# Fitting a helical minibinder to a DUF4440 protein

The surface covered on this target, a DUF4440 domain-containing protein from Paracoccaceae, combined a helix and adjoining loop rich in acidic residues with a nonpolar stretch nearer the C-terminus. A 75-residue minibinder lay across it, making most of its contacts through helix 1 and a few through helix 2.

Target: MTEYQKWLDTISASYKDGDYDTYVECFELPFTVITNTANILVTEKDELRAGFDALCHMLRGEGITDSIRIASNVRNLGPNLMIGRYDTHLLRGANRVFDPLLSATTLRRSPDGQWRACSFTLDLGNAQWPFYTLMLPQTSATIVAA

Starting binder: MEEEKREAIRNLARQASFPRVYFASYAKNMKASSRAKYNRKKAQADAMFDEHVREVAEEFGLTEDEVRAAVREMQ

Predicted complex (target, then binder):
Amino acid sequence: MTEYQKWLDTISASYKDGDYDTYVECFELPFTVITNTANILVTEKDELRAGFDALCHMLRGEGITDSIRIASNVRNLGPNLMIGRYDTHLLRGANRVFDPLLSATTLRRSPDGQWRACSFTLDLGNAQWPFYTLMLPQTSATIVAA
Amino acid sequence: MEEEKREAIRNLARQASFPRVYFASYAKNMKASSRAKYNRKKAQADAMFDEHVREVAEEFGLTEDEVRAAVREMQ
């Protein structure tokens, strides 16, 4: 649990600070994004950079000063593998601005001892990742296919 | 509903803005061997946006041009 929350805190700080060098080390490549419609394989650091740049830009454009990720239901599956769920809370100063986004991530411990995400699961359509993952839980009702 | 329409247009504006930055960053940094992947991802994103414009237009009784204009006004 402590290592899982530490990983989440590292991700949250990286977006807040625009720190791609820290962010990129939090992932294993390739890694899989699982949405409610597809599996998406991310194979390149340049894909991570593009997603990071776009998300940081969007957070700044929305006036979001902090994103806070709080773990729940964390399980160690073995000494080098853990899975958990977490809620992402977006803040504009002291105010929460959207309903929390529920996600799940599997972390694997690399040979260097660092925990890295190898999969990421969220309740969005595959065409919306990486574009909406943290920003628009309430507006998906308008976008959801009929 | 006027609020539901406004929210739908706002979502389209975000859909237009996010991939613009994503693909600009990816194109700037990618290897030549990644061009095919870039083209596929961009074509998918463009097609998805066009489909979402059409869906909003149909839902709210607008033309696609009206929806696109409203999106531009929010950007």

All structures and outcomes here came from prediction, not from measurements at the bench. Each variant carried mutations in the binder and was compared with the reference, the best design up to that point.

## Variant 1

M30→K + S34→G changed a loop residue that grazed target D46 and a helix 2 residue that grazed target E44. The predicted result was a large setback. No reliable pose emerged. Glycine may have loosened the helix, though the lysine could also have contributed.

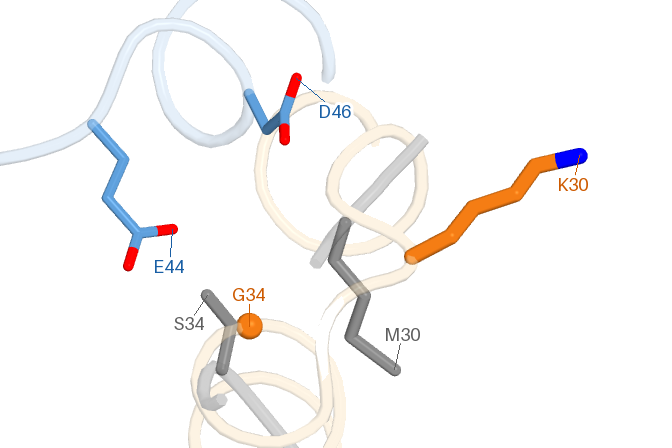
S34→G and M30→K laid onto the reference pose near target E44 and D46, with old side chains gray, new ones orange and target residues blue. Here and below, any dashes link polar atoms that lie close in one sampled model; the text goes by what most predictions agree on, which may be fewer bonds.

## Variant 2

Q15→M + M48→N replaced a glutamine resting on target Y132 and a methionine brushing target A127. The model suggested essentially unchanged recognition. The pose shifted, with M15 still against Y132 and N48 making no lasting contact, so little appeared to be gained or lost. The reference stayed.

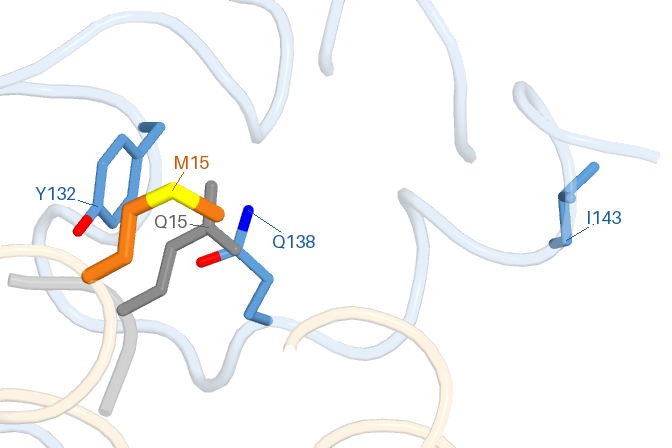
Q15→M beside target Y132, Q138 and I143.

## Variant 3

S25→P + H52→F altered a serine that lay against target A50 and hydrogen-bonded to target D53, and a histidine without a steady partner. With these in place, predicted binding fell sharply. The model could not place the binder with confidence. Proline removes the hydroxyl and probably distorted helix 1.

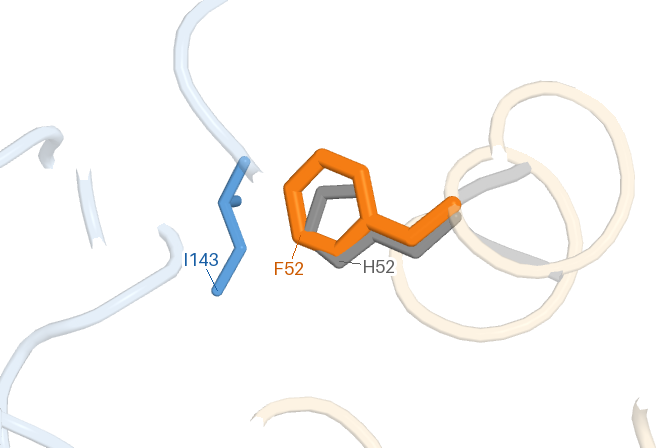
H52→F laid onto the reference pose near target I143.

## Variant 4

S34→K + F60→Y changed the serine skimming target E44 and a phenylalanine away from the interface. The pair probably improved binding, by the model's account, and became the reference. In a shifted pose, K34 lay against E44 and formed a salt bridge, while Y60 stayed out of contact. Charge pairing was the likelier explanation, although neither mutation was tested alone.

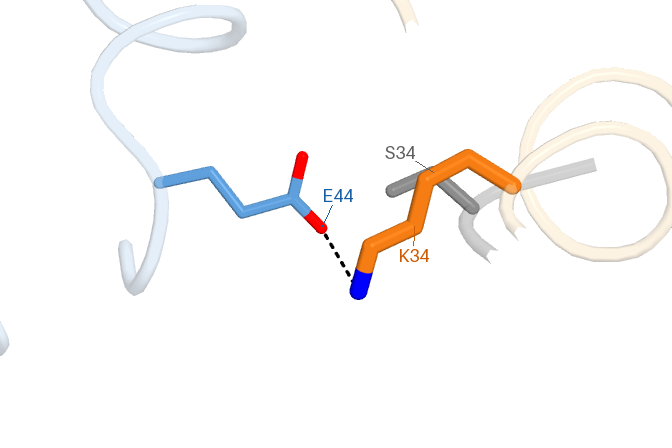
S34→K beside target E44.

## Variant 5

Q15→K + Y26→N replaced the glutamine on target Y132 and a tyrosine that hydrogen-bonded to target E44 while covering D46 and E47. The modelled association seemed to deteriorate severely. There was no dependable pose to inspect. Asparagine was plausibly too short to reproduce the tyrosine's contacts.

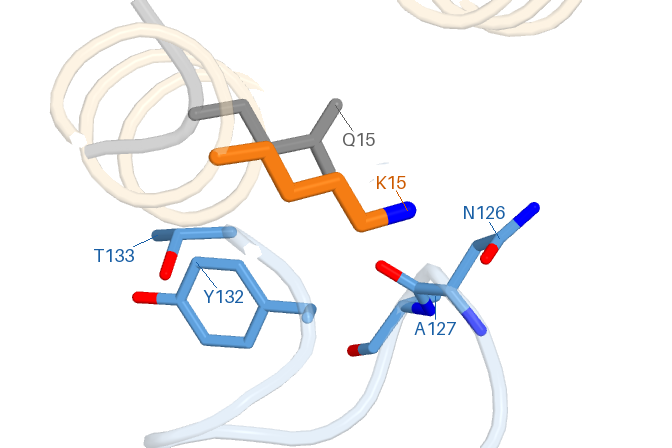
Q15→K laid onto the reference pose near target N126, A127, Y132 and T133.

## Variant 6

Y22→R + K41→R changed a ring lying over target A50 and G51 and a lysine paired with target E47. In the prediction, this was a major setback. Docking became uncertain. Since position 41 kept its charge, I suspected the loss of the ring, which suited the flat patch left by alanine and glycine.

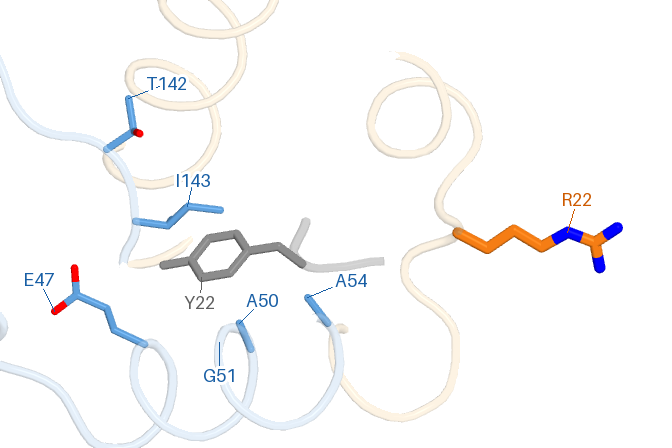
Y22→R laid onto the reference pose near target E47, A50, G51 and A54.

## Variant 7

V21→Y + A45→L enlarged a valine nestled against target D53, A54 and H57, and an alanine with no regular target contact. The model suggested greatly hindered recognition. It found no convincing pose, perhaps because tyrosine overfilled the space between the binder and target helices.

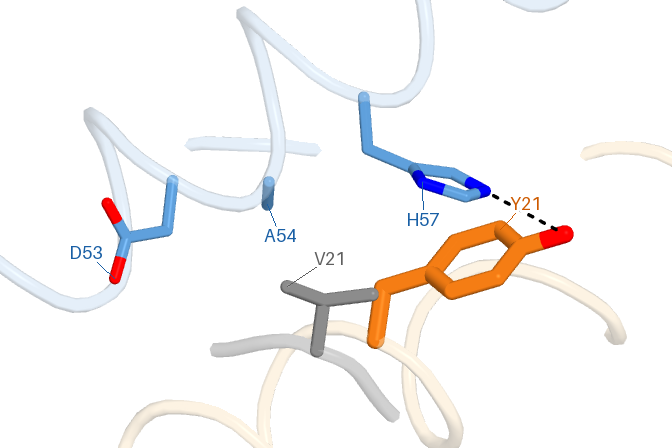
V21→Y beside target D53, A54 and H57.

## Variant 8

Q15→M + P19→M replaced helix 1 residues touching target Y132 and M135, respectively. Predicted binding rose, and both mutations were carried forward. The pose shifted and M15 spread across target A127, Y132 and M135, while M19 had no steady contact. Because Q15→M had been part of a neutral pair earlier, removing the proline may have mattered, perhaps by regularizing the helix and reseating M15.

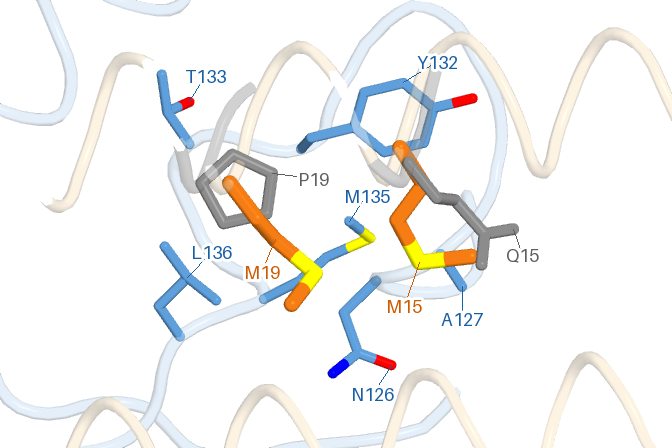
Q15→M and P19→M near target A127, Y132 and M135.

## Variant 9

R14→W + S25→E changed an arginine that bridged to target E62 and leaned on W129 and Y132, and the serine bonded to target D53. The pair was expected to impair binding severely. In the shifted pose, W14 met target M58, E62 and M135 but offered no salt bridge. E25 put a negative charge beside D53, and binder Y26 lost its hydrogen bond to target E44. Poorer electrostatics probably outweighed the new packing.

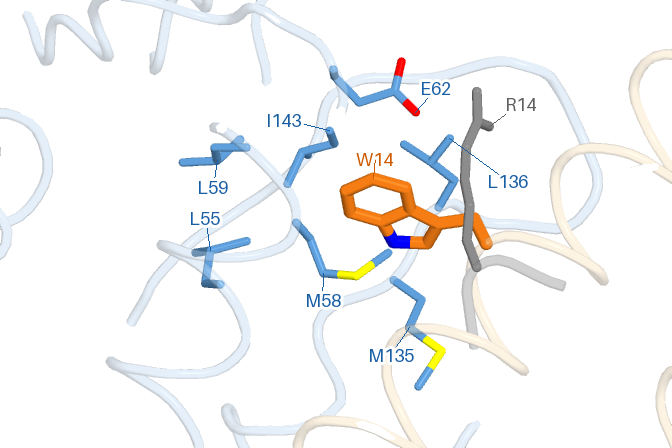
R14→W near target M58, E62 and M135.

## Variant 10

F23→Y + K41→P altered a phenylalanine with no steady partner and the lysine bridging to target E47. The predicted association seemed to weaken greatly. Y23 stayed out of contact, P41 only grazed target P137, and binder Y26 again lost its hydrogen bond. Proline probably disturbed helix 2 as well as removing the charge.

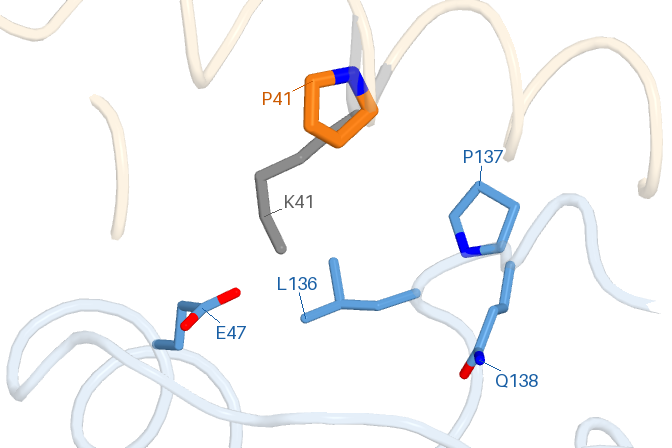
K41→P near target E47, L136, P137 and Q138.

## Variant 11

F18→L + K37→M replaced a ring contacting target A54, L55, Y132 and T133, and a lysine that hydrogen-bonded to target T43 and bridged to E44 and E47. The computed outcome was a setback. L18 reached only target A54 and M58, and M37 scarcely met E44. Leucine apparently could not span both parts of the site, and methionine could not form the salt bridges.

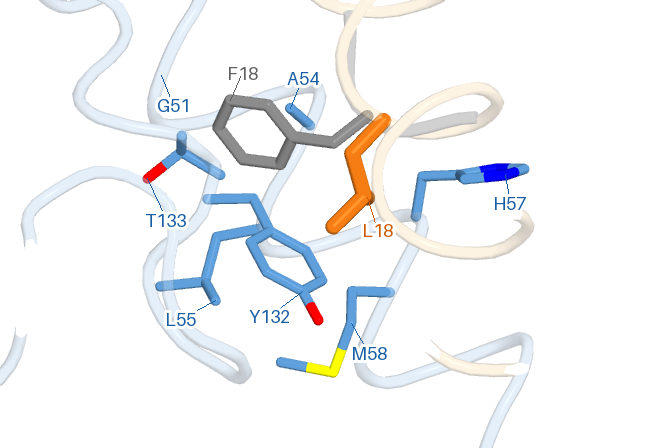
F18→L near target A54, L55, M58, Y132 and T133.

## Variant 12

M15→F + Y26→F changed the methionine on target A127, Y132 and M135, and the tyrosine bonded to target E44. The model suggested poorer recognition. The pose moved and F15 kept only A127. F26 lay on target D46, E47 and A50 but lacked the hydroxyl for E44. Either a less adaptable side chain at 15 or the missing hydrogen bond could explain the decline.

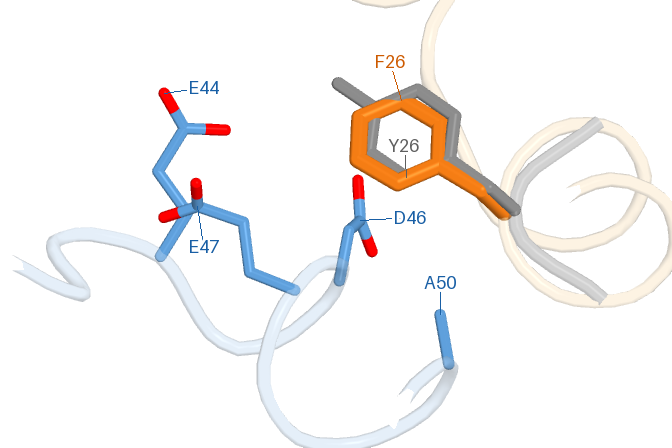
Y26→F near target E44, D46, E47 and A50.

## Variant 13

S17→D + N29→R changed two peripheral residues, the first brushing target H57 and the second target D46 and R49. With both in place, predicted binding rose, making this the reference. D17 hydrogen-bonded to H57, and R29 bridged to target D53 while lying against the like-charged R49. The shifted pose also brought binder F18 onto target F131 and off T133. The two new polar links plausibly outweighed the repulsion.

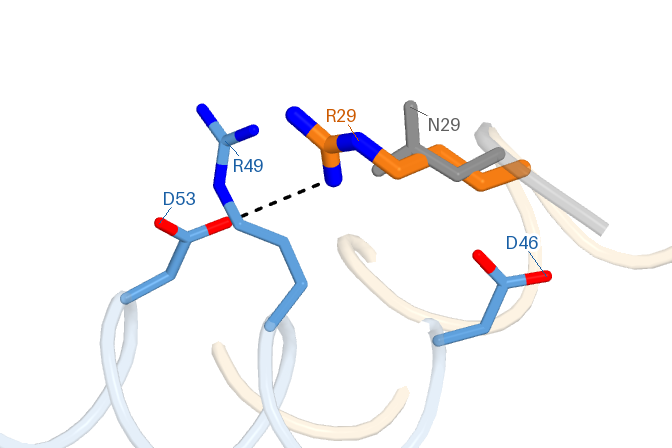
N29→R beside target D46, R49 and D53.

## Variant 14

F18→L + K34→D replaced the ring now touching target A54, L55, M58, F131, Y132 and M135, and the lysine paired with target E44. These were predicted to impair binding badly. L18 again held only A54 and M58, while D34 faced the negative charges of target E44 and D46. Repulsion probably compounded the lost packing.

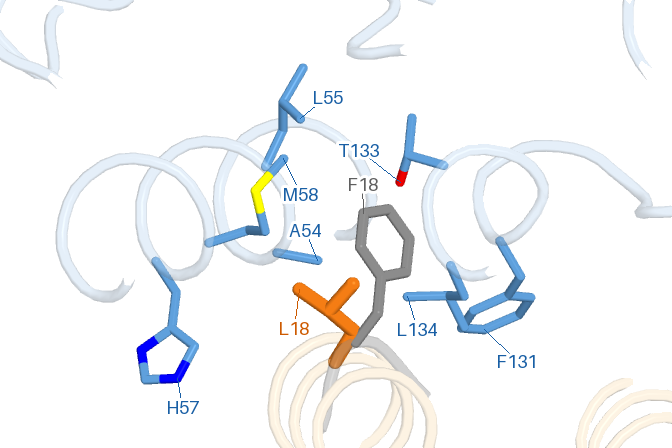
F18→L near target A54, L55, M58 and F131.

## Variant 15

V21→S + K37→S shortened the valine on target D53, A54 and H57, and the lysine bridging to target E44 and E47. The modelled association seemed to deteriorate sharply. In a shifted pose, S21 lost D53 and S37 made only a glancing contact with E44. Serine apparently supplied too little nonpolar surface at 21 and lacked the reach and charge for 37.

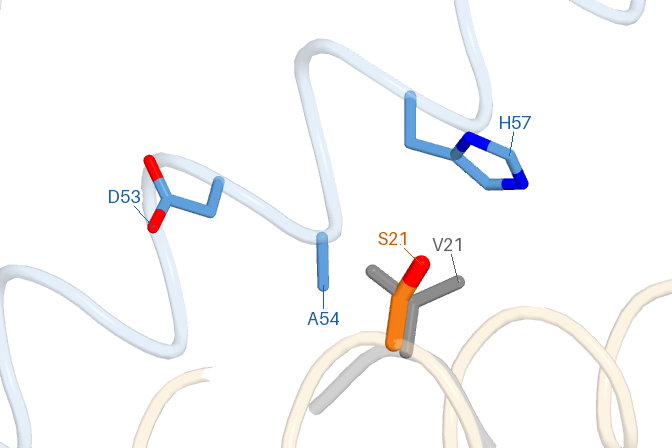
V21→S beside target D53, A54 and H57.

## Variant 16

R14→M + Y26→W changed the arginine contacting target E62 and Y132 and the tyrosine bonded to target E44. The prediction was a setback. M14 touched target M58 and E62 without a salt bridge, and W26 kept target D46 and E47 but lost E44. Nonpolar contact again seemed a poor substitute for specific polar links.

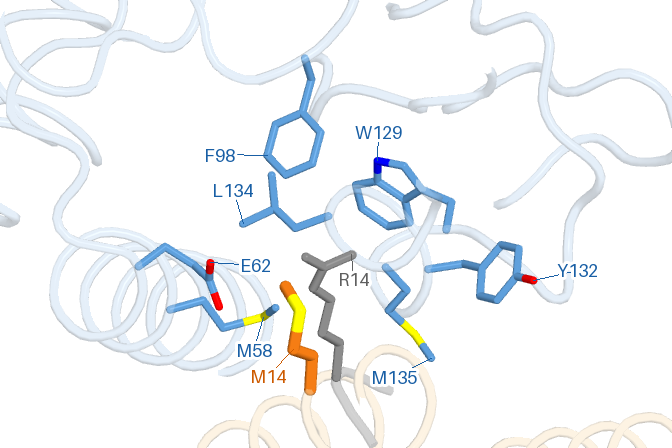
R14→M near target M58, E62 and Y132.

## What the target wants

The best design was variant 13, carrying Q15→M + S17→D + P19→M + N29→R + S34→K + F60→Y. Its interface was confidently modelled, and its predicted binding was far better than at the start.

Final binder: MEEEKREAIRNLARMADFMRVYFASYAKRMKASKRAKYNRKKAQADAMFDEHVREVAEEYGLTEDEVRAAVREMQ

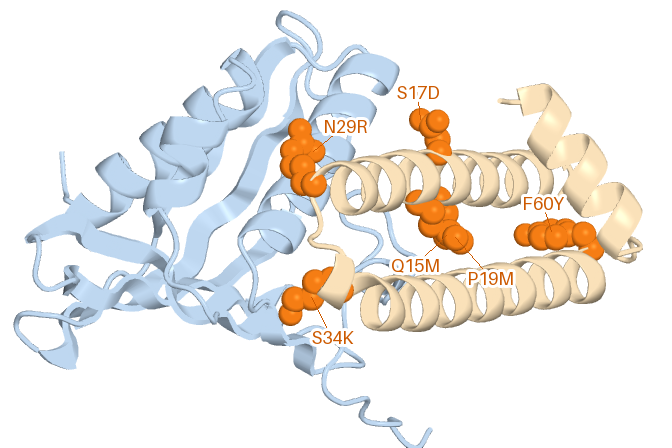
The final complex, with the target pale blue, the binder pale orange and side chains that differ from the start as orange spheres.

Mutations came in pairs, so preferences at single positions remain inferences. The predictions favored a nonpolar center on binder helix 1. F18 spanned the target helix and the region around target F131 and Y132, flanked by methionines at 15 and 19, the latter resting on target M135 in the final model. Compact V21 sat against target A54, and the Y22 ring covered target A50 and G51.

Around that center, the predictions favored matched polar partners: binder R14 for target E62, binder D17 for target H57, binder S25 and R29 for target D53, and the binder Y26 hydroxyl for target E44. On helix 2, K34 and K37 supplied positive charge to target E44, with K37 also reaching E47.

The predictions argued against acidic residues at binder positions 25 and 34, proline or glycine introduced into the contacting helices, a smaller side chain at 18, a much larger or a small polar one at 21, and trading salt bridges or the Y26 hydrogen bond for nonpolar bulk.